Side-chain changes in a minibinder against Cmr5

A methionine, flanked by small and polar residues near the end of a helix, marked the site studied on Cmr5, a CRISPR type III-B/RAMP module-associated protein from Pseudomonadota. All structures and binding outcomes described here were computed predictions, and none was measured in an experiment.

Target sequence: MSKPTLEQQRAQDAWSRCGDYTKEDVNIVKGLPALIMNSGLMQVLAFCHGKKGANEKVAQHLRAWLAKRFEGTARAVDFEPFMQALLNAKPADYQAITAEAFAWLRWMRQMAPARNADKGG

Starting binder sequence: GITPEQARDLAAIAKEQIAELSRKAAESKSDSGRDFNEFQRANFEEALAKLRRDGTLSERQVRMVESFLAD

The 71-residue binder had three helices. On helix 2, F36 lay against target I28, G31, L32, L35 and N55, F39 met target L35 and F47, and N43 hydrogen-bonded to target N38 and S39. On helix 3, R60, M64, S67 and F68 together covered target A34, M37 and N38. Each mutant was made from, and compared with, the best design up to that point, called the working design.

F36H/R60Q greatly reduced predicted target engagement. Binder F36 had occupied the nonpolar patch around target I28 and L35, and binder R60 had rested on target N38, but the mutant could not be placed with confidence. A smaller, more polar histidine may have suited that patch poorly, although neither change was tested alone.

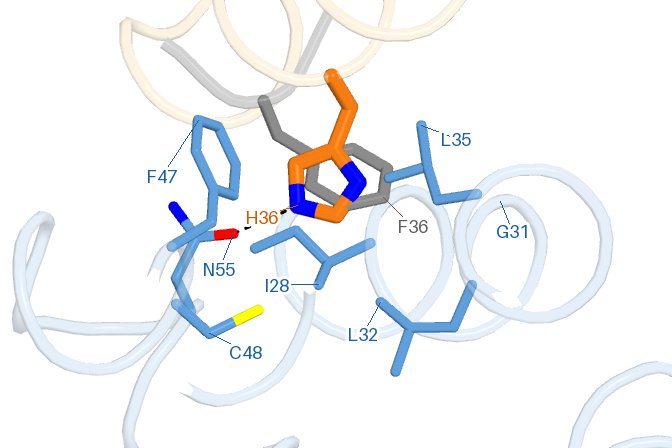
Binder change F36H near target I28, G31, L32 and L35, with the old side chain gray, the new one orange and target residues blue. Dashes in these pictures mark polar contacts in a single prediction; a bond that most other predictions lack is treated as absent in the text.

With G33Y/M64R, the complex was predicted to form far less readily. The backbone of binder G33 had hydrogen-bonded to target E24, and binder M64 had covered target A34 and N38. No reliable arrangement emerged afterwards. Either the bulky tyrosine or a charge beside target A34 could have been responsible.

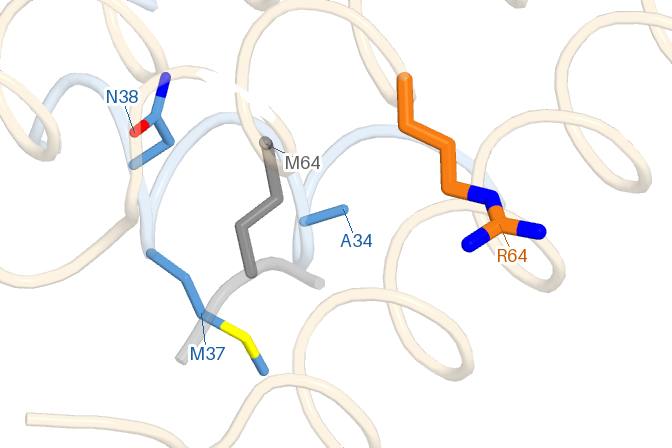
Binder change M64R, overlaid on the earlier pose beside target A34, M37 and N38.

Judged against the working design, A25I/G33V/M64F/S67Y improved predicted binding. On helix 3, F64 kept the methionine's contacts with target A34 and N38. Binder Y67 retained the serine's contact with target M37, reached target A34 and hydrogen-bonded to target R109. Binder V33 traded a backbone hydrogen bond to target E24 for packing against E24 and N27, while position 25 on helix 1 made no lasting contact in either form. The two new rings plausibly covered the surface better, though no single change could be credited. All four were carried forward.

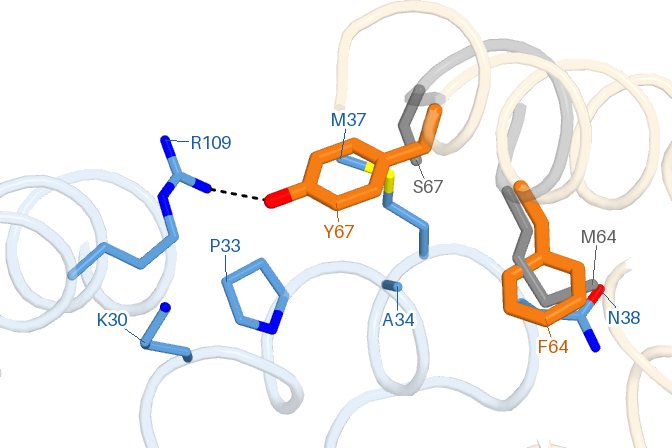
Binder changes S67Y and M64F with target A34, M37, N38 and R109.

For N43A, the predicted outcome was a gain of affinity. The asparagine on binder helix 2 had hydrogen-bonded to target N38 and S39, whereas alanine only grazed N38. An amide must shed water to enter an interface, and its bonds may not have repaid that cost; alanine also favors a helix. The change joined the working design.

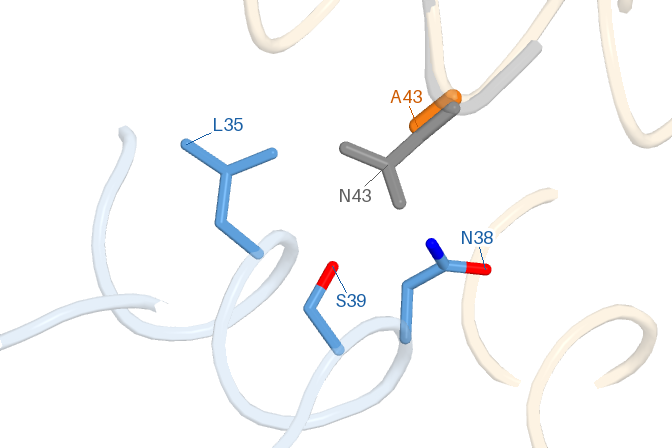
Binder change N43A with target L35, N38 and S39.

Predicted engagement fell sharply with F39Q/R60I/Y67Q/D71S. Binder F39 had packed against target L35, V44 and F47, and binder R60 against target N38. Binder Y67 had covered target A34 and M37 and bonded to target R109, which also formed a salt bridge with binder D71. The mutant had no dependable placement, perhaps because two rings and a charge pair were removed together.

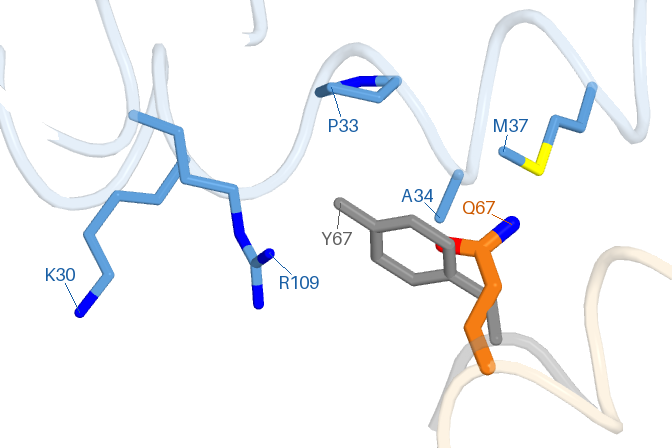
Binder change Y67Q, overlaid on the earlier pose near target A34, M37 and R109.

After L10M/A47K, the modelled complex formed far less readily. Neither original residue had a stable target contact; binder M10 still had none, and binder K47 only brushed target N38. Elsewhere, binder D35 gained a salt bridge to target K51 and binder Y67 lost contact with target A34, among other small shifts. The contacts did not explain so large a loss.

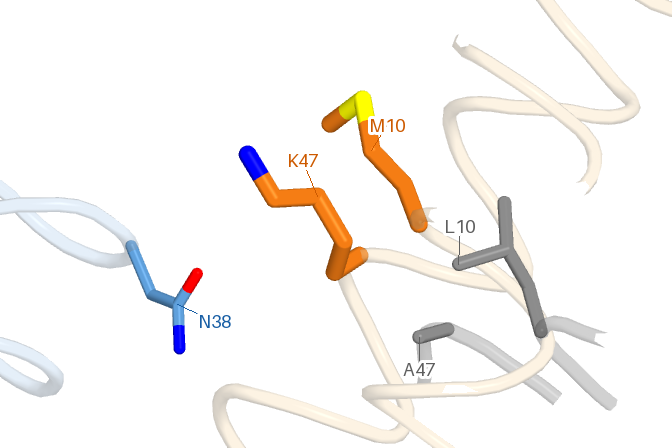
Binder changes A47K and L10M, shown with target N38.

Relative to the working design, F36R/Y67E gave much weaker predicted binding. Charged side chains replaced the binder rings that had covered target I28, G31, L32 and L35 at one end of the site and target A34 and M37 at the other. No confident complex resulted, consistent with the cost of burying charge against nonpolar surface.

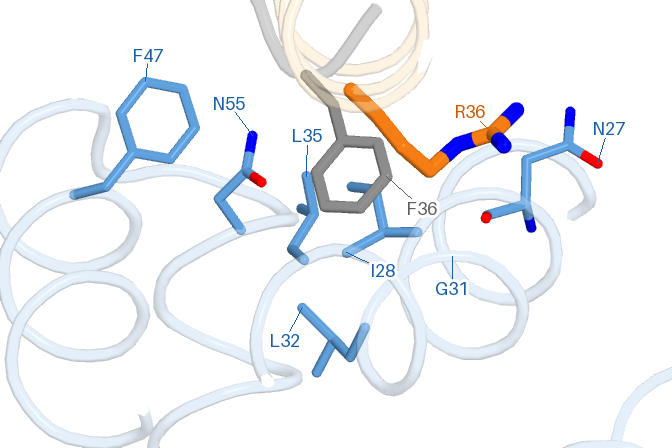
Binder change F36R with target I28, G31, L32 and L35.

The prediction for F64L was a large loss of affinity. Leucine on binder helix 3 touched target A34 and N38, just as phenylalanine had. Elsewhere some contacts appeared, and binder S32 lost its hydrogen bond to the backbone of target A54. Since the partners of position 64 were unchanged, the result suggested that shape mattered, with a flat ring fitting better than a branched side chain.

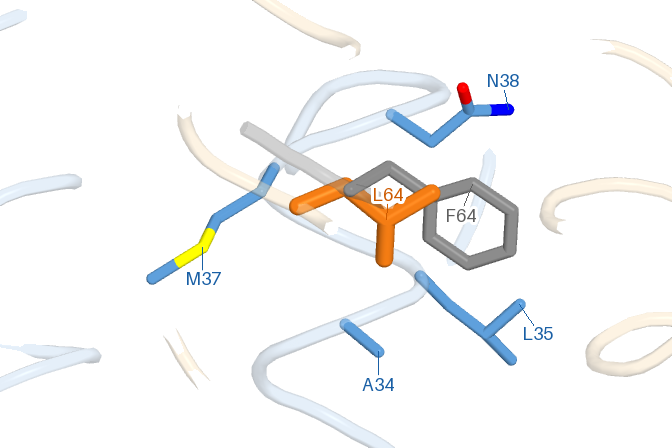
Binder change F64L with target A34, L35, M37 and N38.

F36L/F39Y/F64Y/Y67E strongly reduced modelled engagement. The four original binder rings had spanned the target surface from I28 and F47 to A34 and M37, and the mutant could not be positioned reliably. Lost ring area, added hydroxyl groups and a new charge were all possible causes, which this combination could not separate.

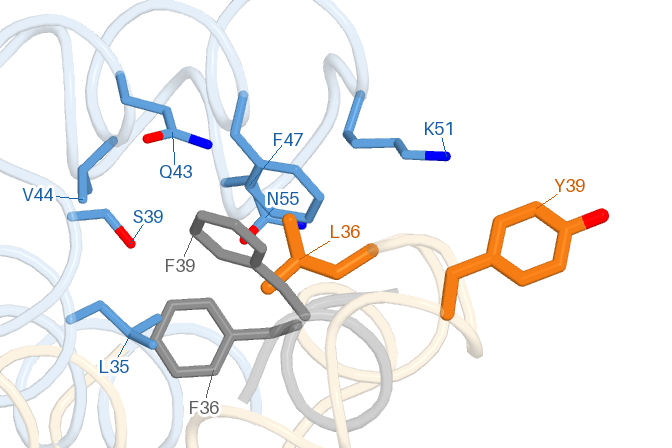
Binder changes F36L and F39Y, overlaid on the earlier pose near target L35, V44 and F47.

With R60K, the complex was predicted to form about as readily as before. Arginine on binder helix 3 had packed against target N38, while lysine lightly touched target M37 and N38. Another long, positive side chain apparently served about equally well in this arrangement. The working design kept R60.

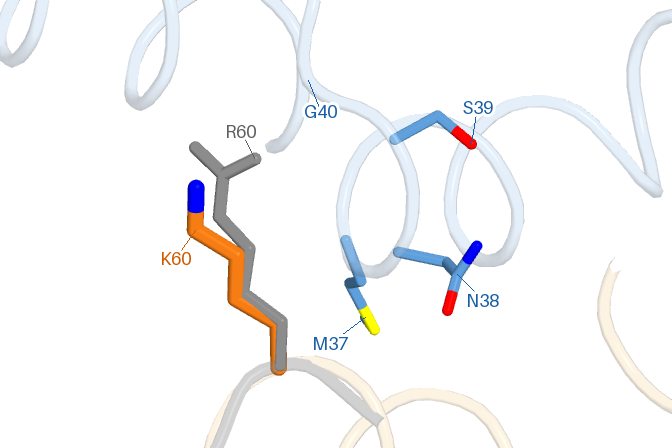
Binder change R60K with target M37, N38, S39 and G40.

Compared with the working design, F64H diminished predicted binding. Binder H64 preserved the contacts with target A34 and N38, and the loss was milder than with leucine. This ordering suggested that a flat ring was useful here, and that the larger, less polar phenyl ring was the better match.

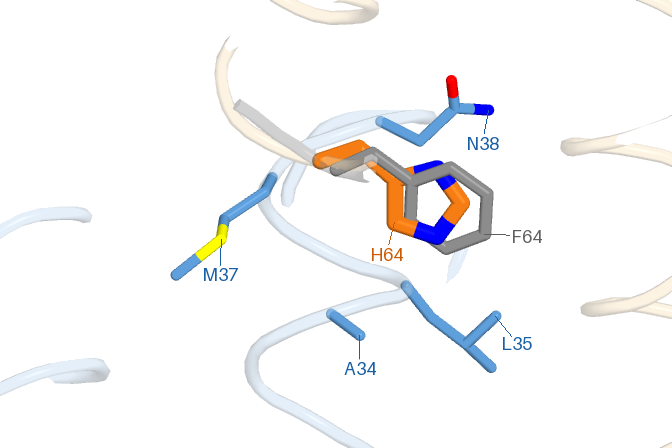
Binder change F64H with target A34, L35, M37 and N38.

For S30Q/R60M/F64P/F68V, the computed outcome was a steep loss of affinity. Binder S30, in a loop, had hydrogen-bonded to target E24, and the three helix 3 residues had together covered target A34 and N38. The mutant's placement was uncertain. Proline may have disrupted helix 3, in addition to the removal of two rings.

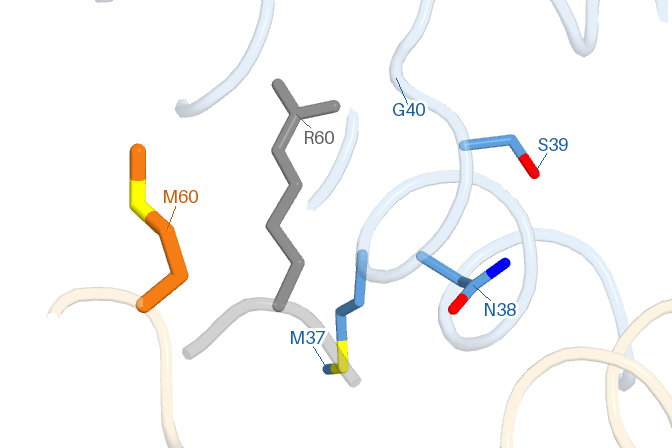
Binder change R60M, overlaid on the earlier pose beside target M37, N38, S39 and G40.

Predicted engagement was far lower with D9E/S32E/F39E/R60K. Binder D9 had made no persistent contact, binder S32 had bonded to target A54 and N55, and binder F39 had lain against target L35, V44 and F47. No trustworthy complex was obtained. Because R60K alone had been about neutral, the new negative charges at binder positions 32 and 39 were the likelier causes.

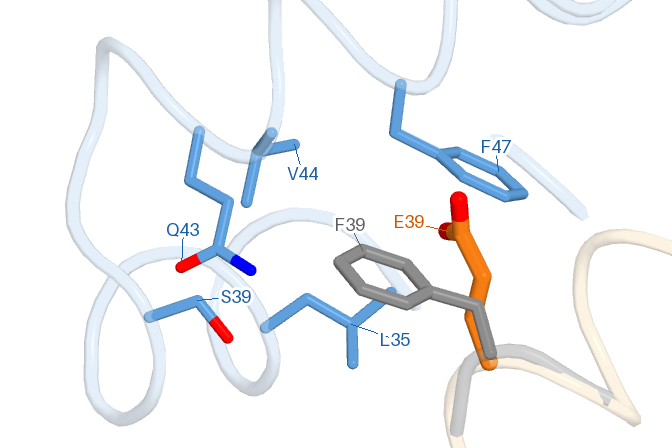
Binder change F39E, overlaid on the earlier pose near target L35, V44 and F47.

Upon introduction of D35E/F64L, the complex was expected to form far less readily. On helix 2, E35 added a salt bridge to the aspartate's contact with target K51. Binder L64 kept target A34 but lost N38, and binder Y67 lost target A34. F64L had already fared badly alone, and the new charge pair did not rescue it.

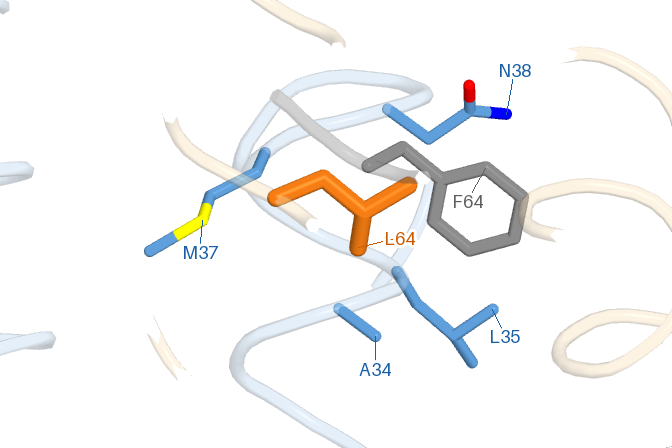
Binder change F64L beside target A34, L35, M37 and N38.

Judged against the working design, F39L/D71V weakened predicted binding. Binder L39 still reached target L35 and F47 but no longer V44, and valine at the binder's C terminus gave up the salt bridge to target R109. Binder S30 also lost its hydrogen bond to target E24. Either change could have accounted for the decline.

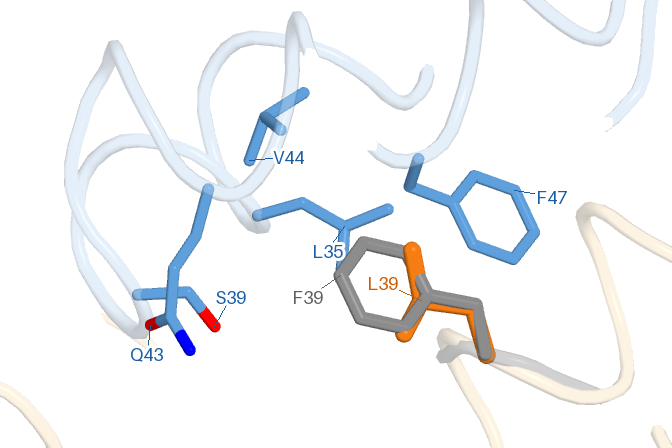
Binder change F39L with target L35, V44 and F47.

For F39R/F44Y, the predicted outcome was a large gain of affinity. Binder R39 kept the contact with target F47 but left L35 and V44. Binder position 44, previously without a steady contact, now set a tyrosine against target A34 and M37. The whole binder shifted, losing the hydrogen bonds from its S30 and S32 to target E24 and A54, while binder F36, Q40 and A43 gained contacts with target F47, G31 and A34, respectively.

In the new arrangement, binder helix 3 lay across target P33, M37 and F102. This broader nonpolar contact may have explained the gain, although the shift could not be assigned to either change alone. Both were carried forward.

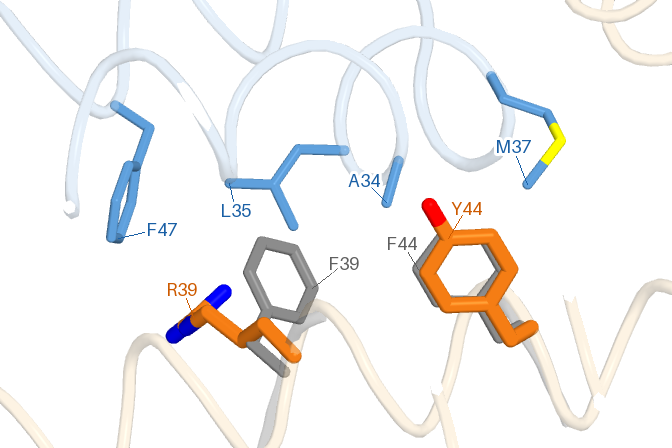
Binder changes F39R and F44Y near target A34, L35, M37 and F47, with the old binder overlaid on the new pose.

A43Q/F68G greatly lowered predicted engagement. Binder A43 had sat against target A34 and N38, and binder F68 had been surrounded by target P33, F102, L105, R106 and R109. The mutant found no well-defined position. Glycine removed the ring and probably loosened the helix, while glutamine may have crowded a space suited to alanine.

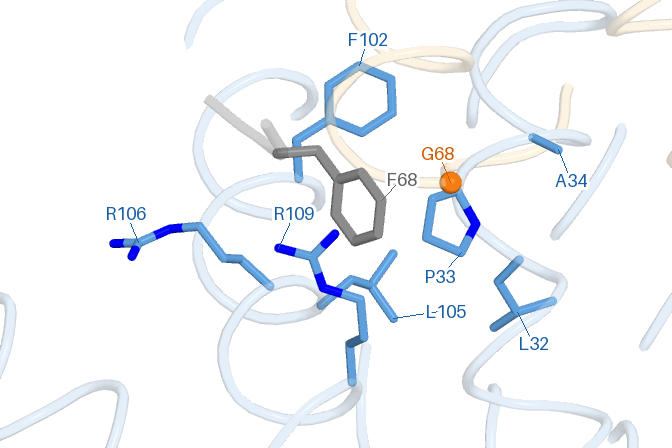
Binder change F68G, overlaid on the earlier pose among target P33, F102, L105, R106 and R109.

With D35N/E59A/F64G/F68L, the modelled complex formed far less readily. Binder D35 had only skimmed target F47 and K51, and binder E59 had hydrogen-bonded to target Q95. Binder F64 had packed against target P33, M37 and F102, next to the patch held by binder F68. No confident placement remained. Loss of both rings was a plausible cause, though it was not isolated.

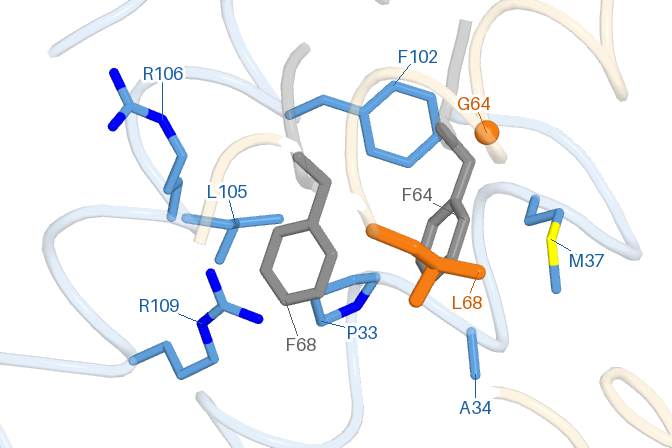
Binder changes F68L and F64G, overlaid on the earlier pose near target P33, M37, F102 and L105.

The best design overall carried A25I/G33V/F39R/N43A/F44Y/M64F/S67Y. Its predicted binding was far better than that of the starting design, and its interface was modelled with confidence.

Final binder sequence: GITPEQARDLAAIAKEQIAELSRKIAESKSDSVRDFNERQRAAYEEALAKLRRDGTLSERQVRFVEYFLAD

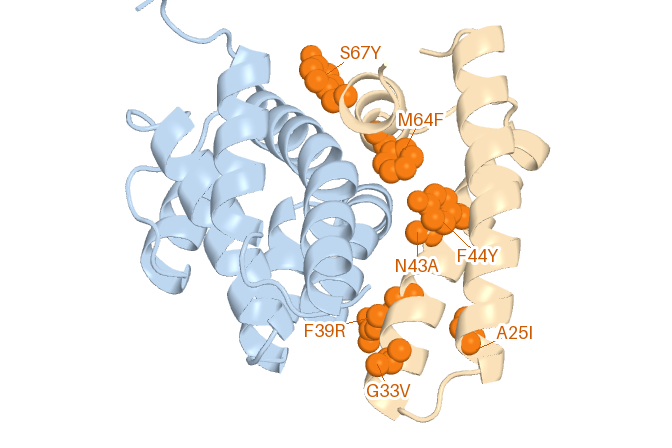
The final complex, with the target pale blue, the binder pale orange and side chains that differ from the start as orange spheres.

The predictions favored a binder that spread aromatic side chains over the target's nonpolar helical surface. On helix 2, F36 covered target I28, G31, L35 and F47, and Y44 covered target A34 and M37. On helix 3, F64 met target P33, M37 and F102, Y67 met target A99 and F102, and F68 filled the patch bounded by target P33, F102, L105, R106 and R109. Single changes supported phenylalanine at binder position 64 and a small alanine at position 43, both tested before the binder shifted. Support for the other rings came from contacts and combined changes.

Long, positive side chains were accommodated at binder position 60, beside target M37 and N38, and at binder position 39, where arginine lay on target F47 when introduced with binder Y44. The predictions disfavored leucine or histidine at binder position 64, as well as combinations that shrank or charged the rings at binder positions 36, 67 and 68 or placed glutamate at positions 32 and 39. Individual hydrogen bonds and salt bridges were a poor guide, since predicted affinity rose when some were removed and fell despite the addition of others.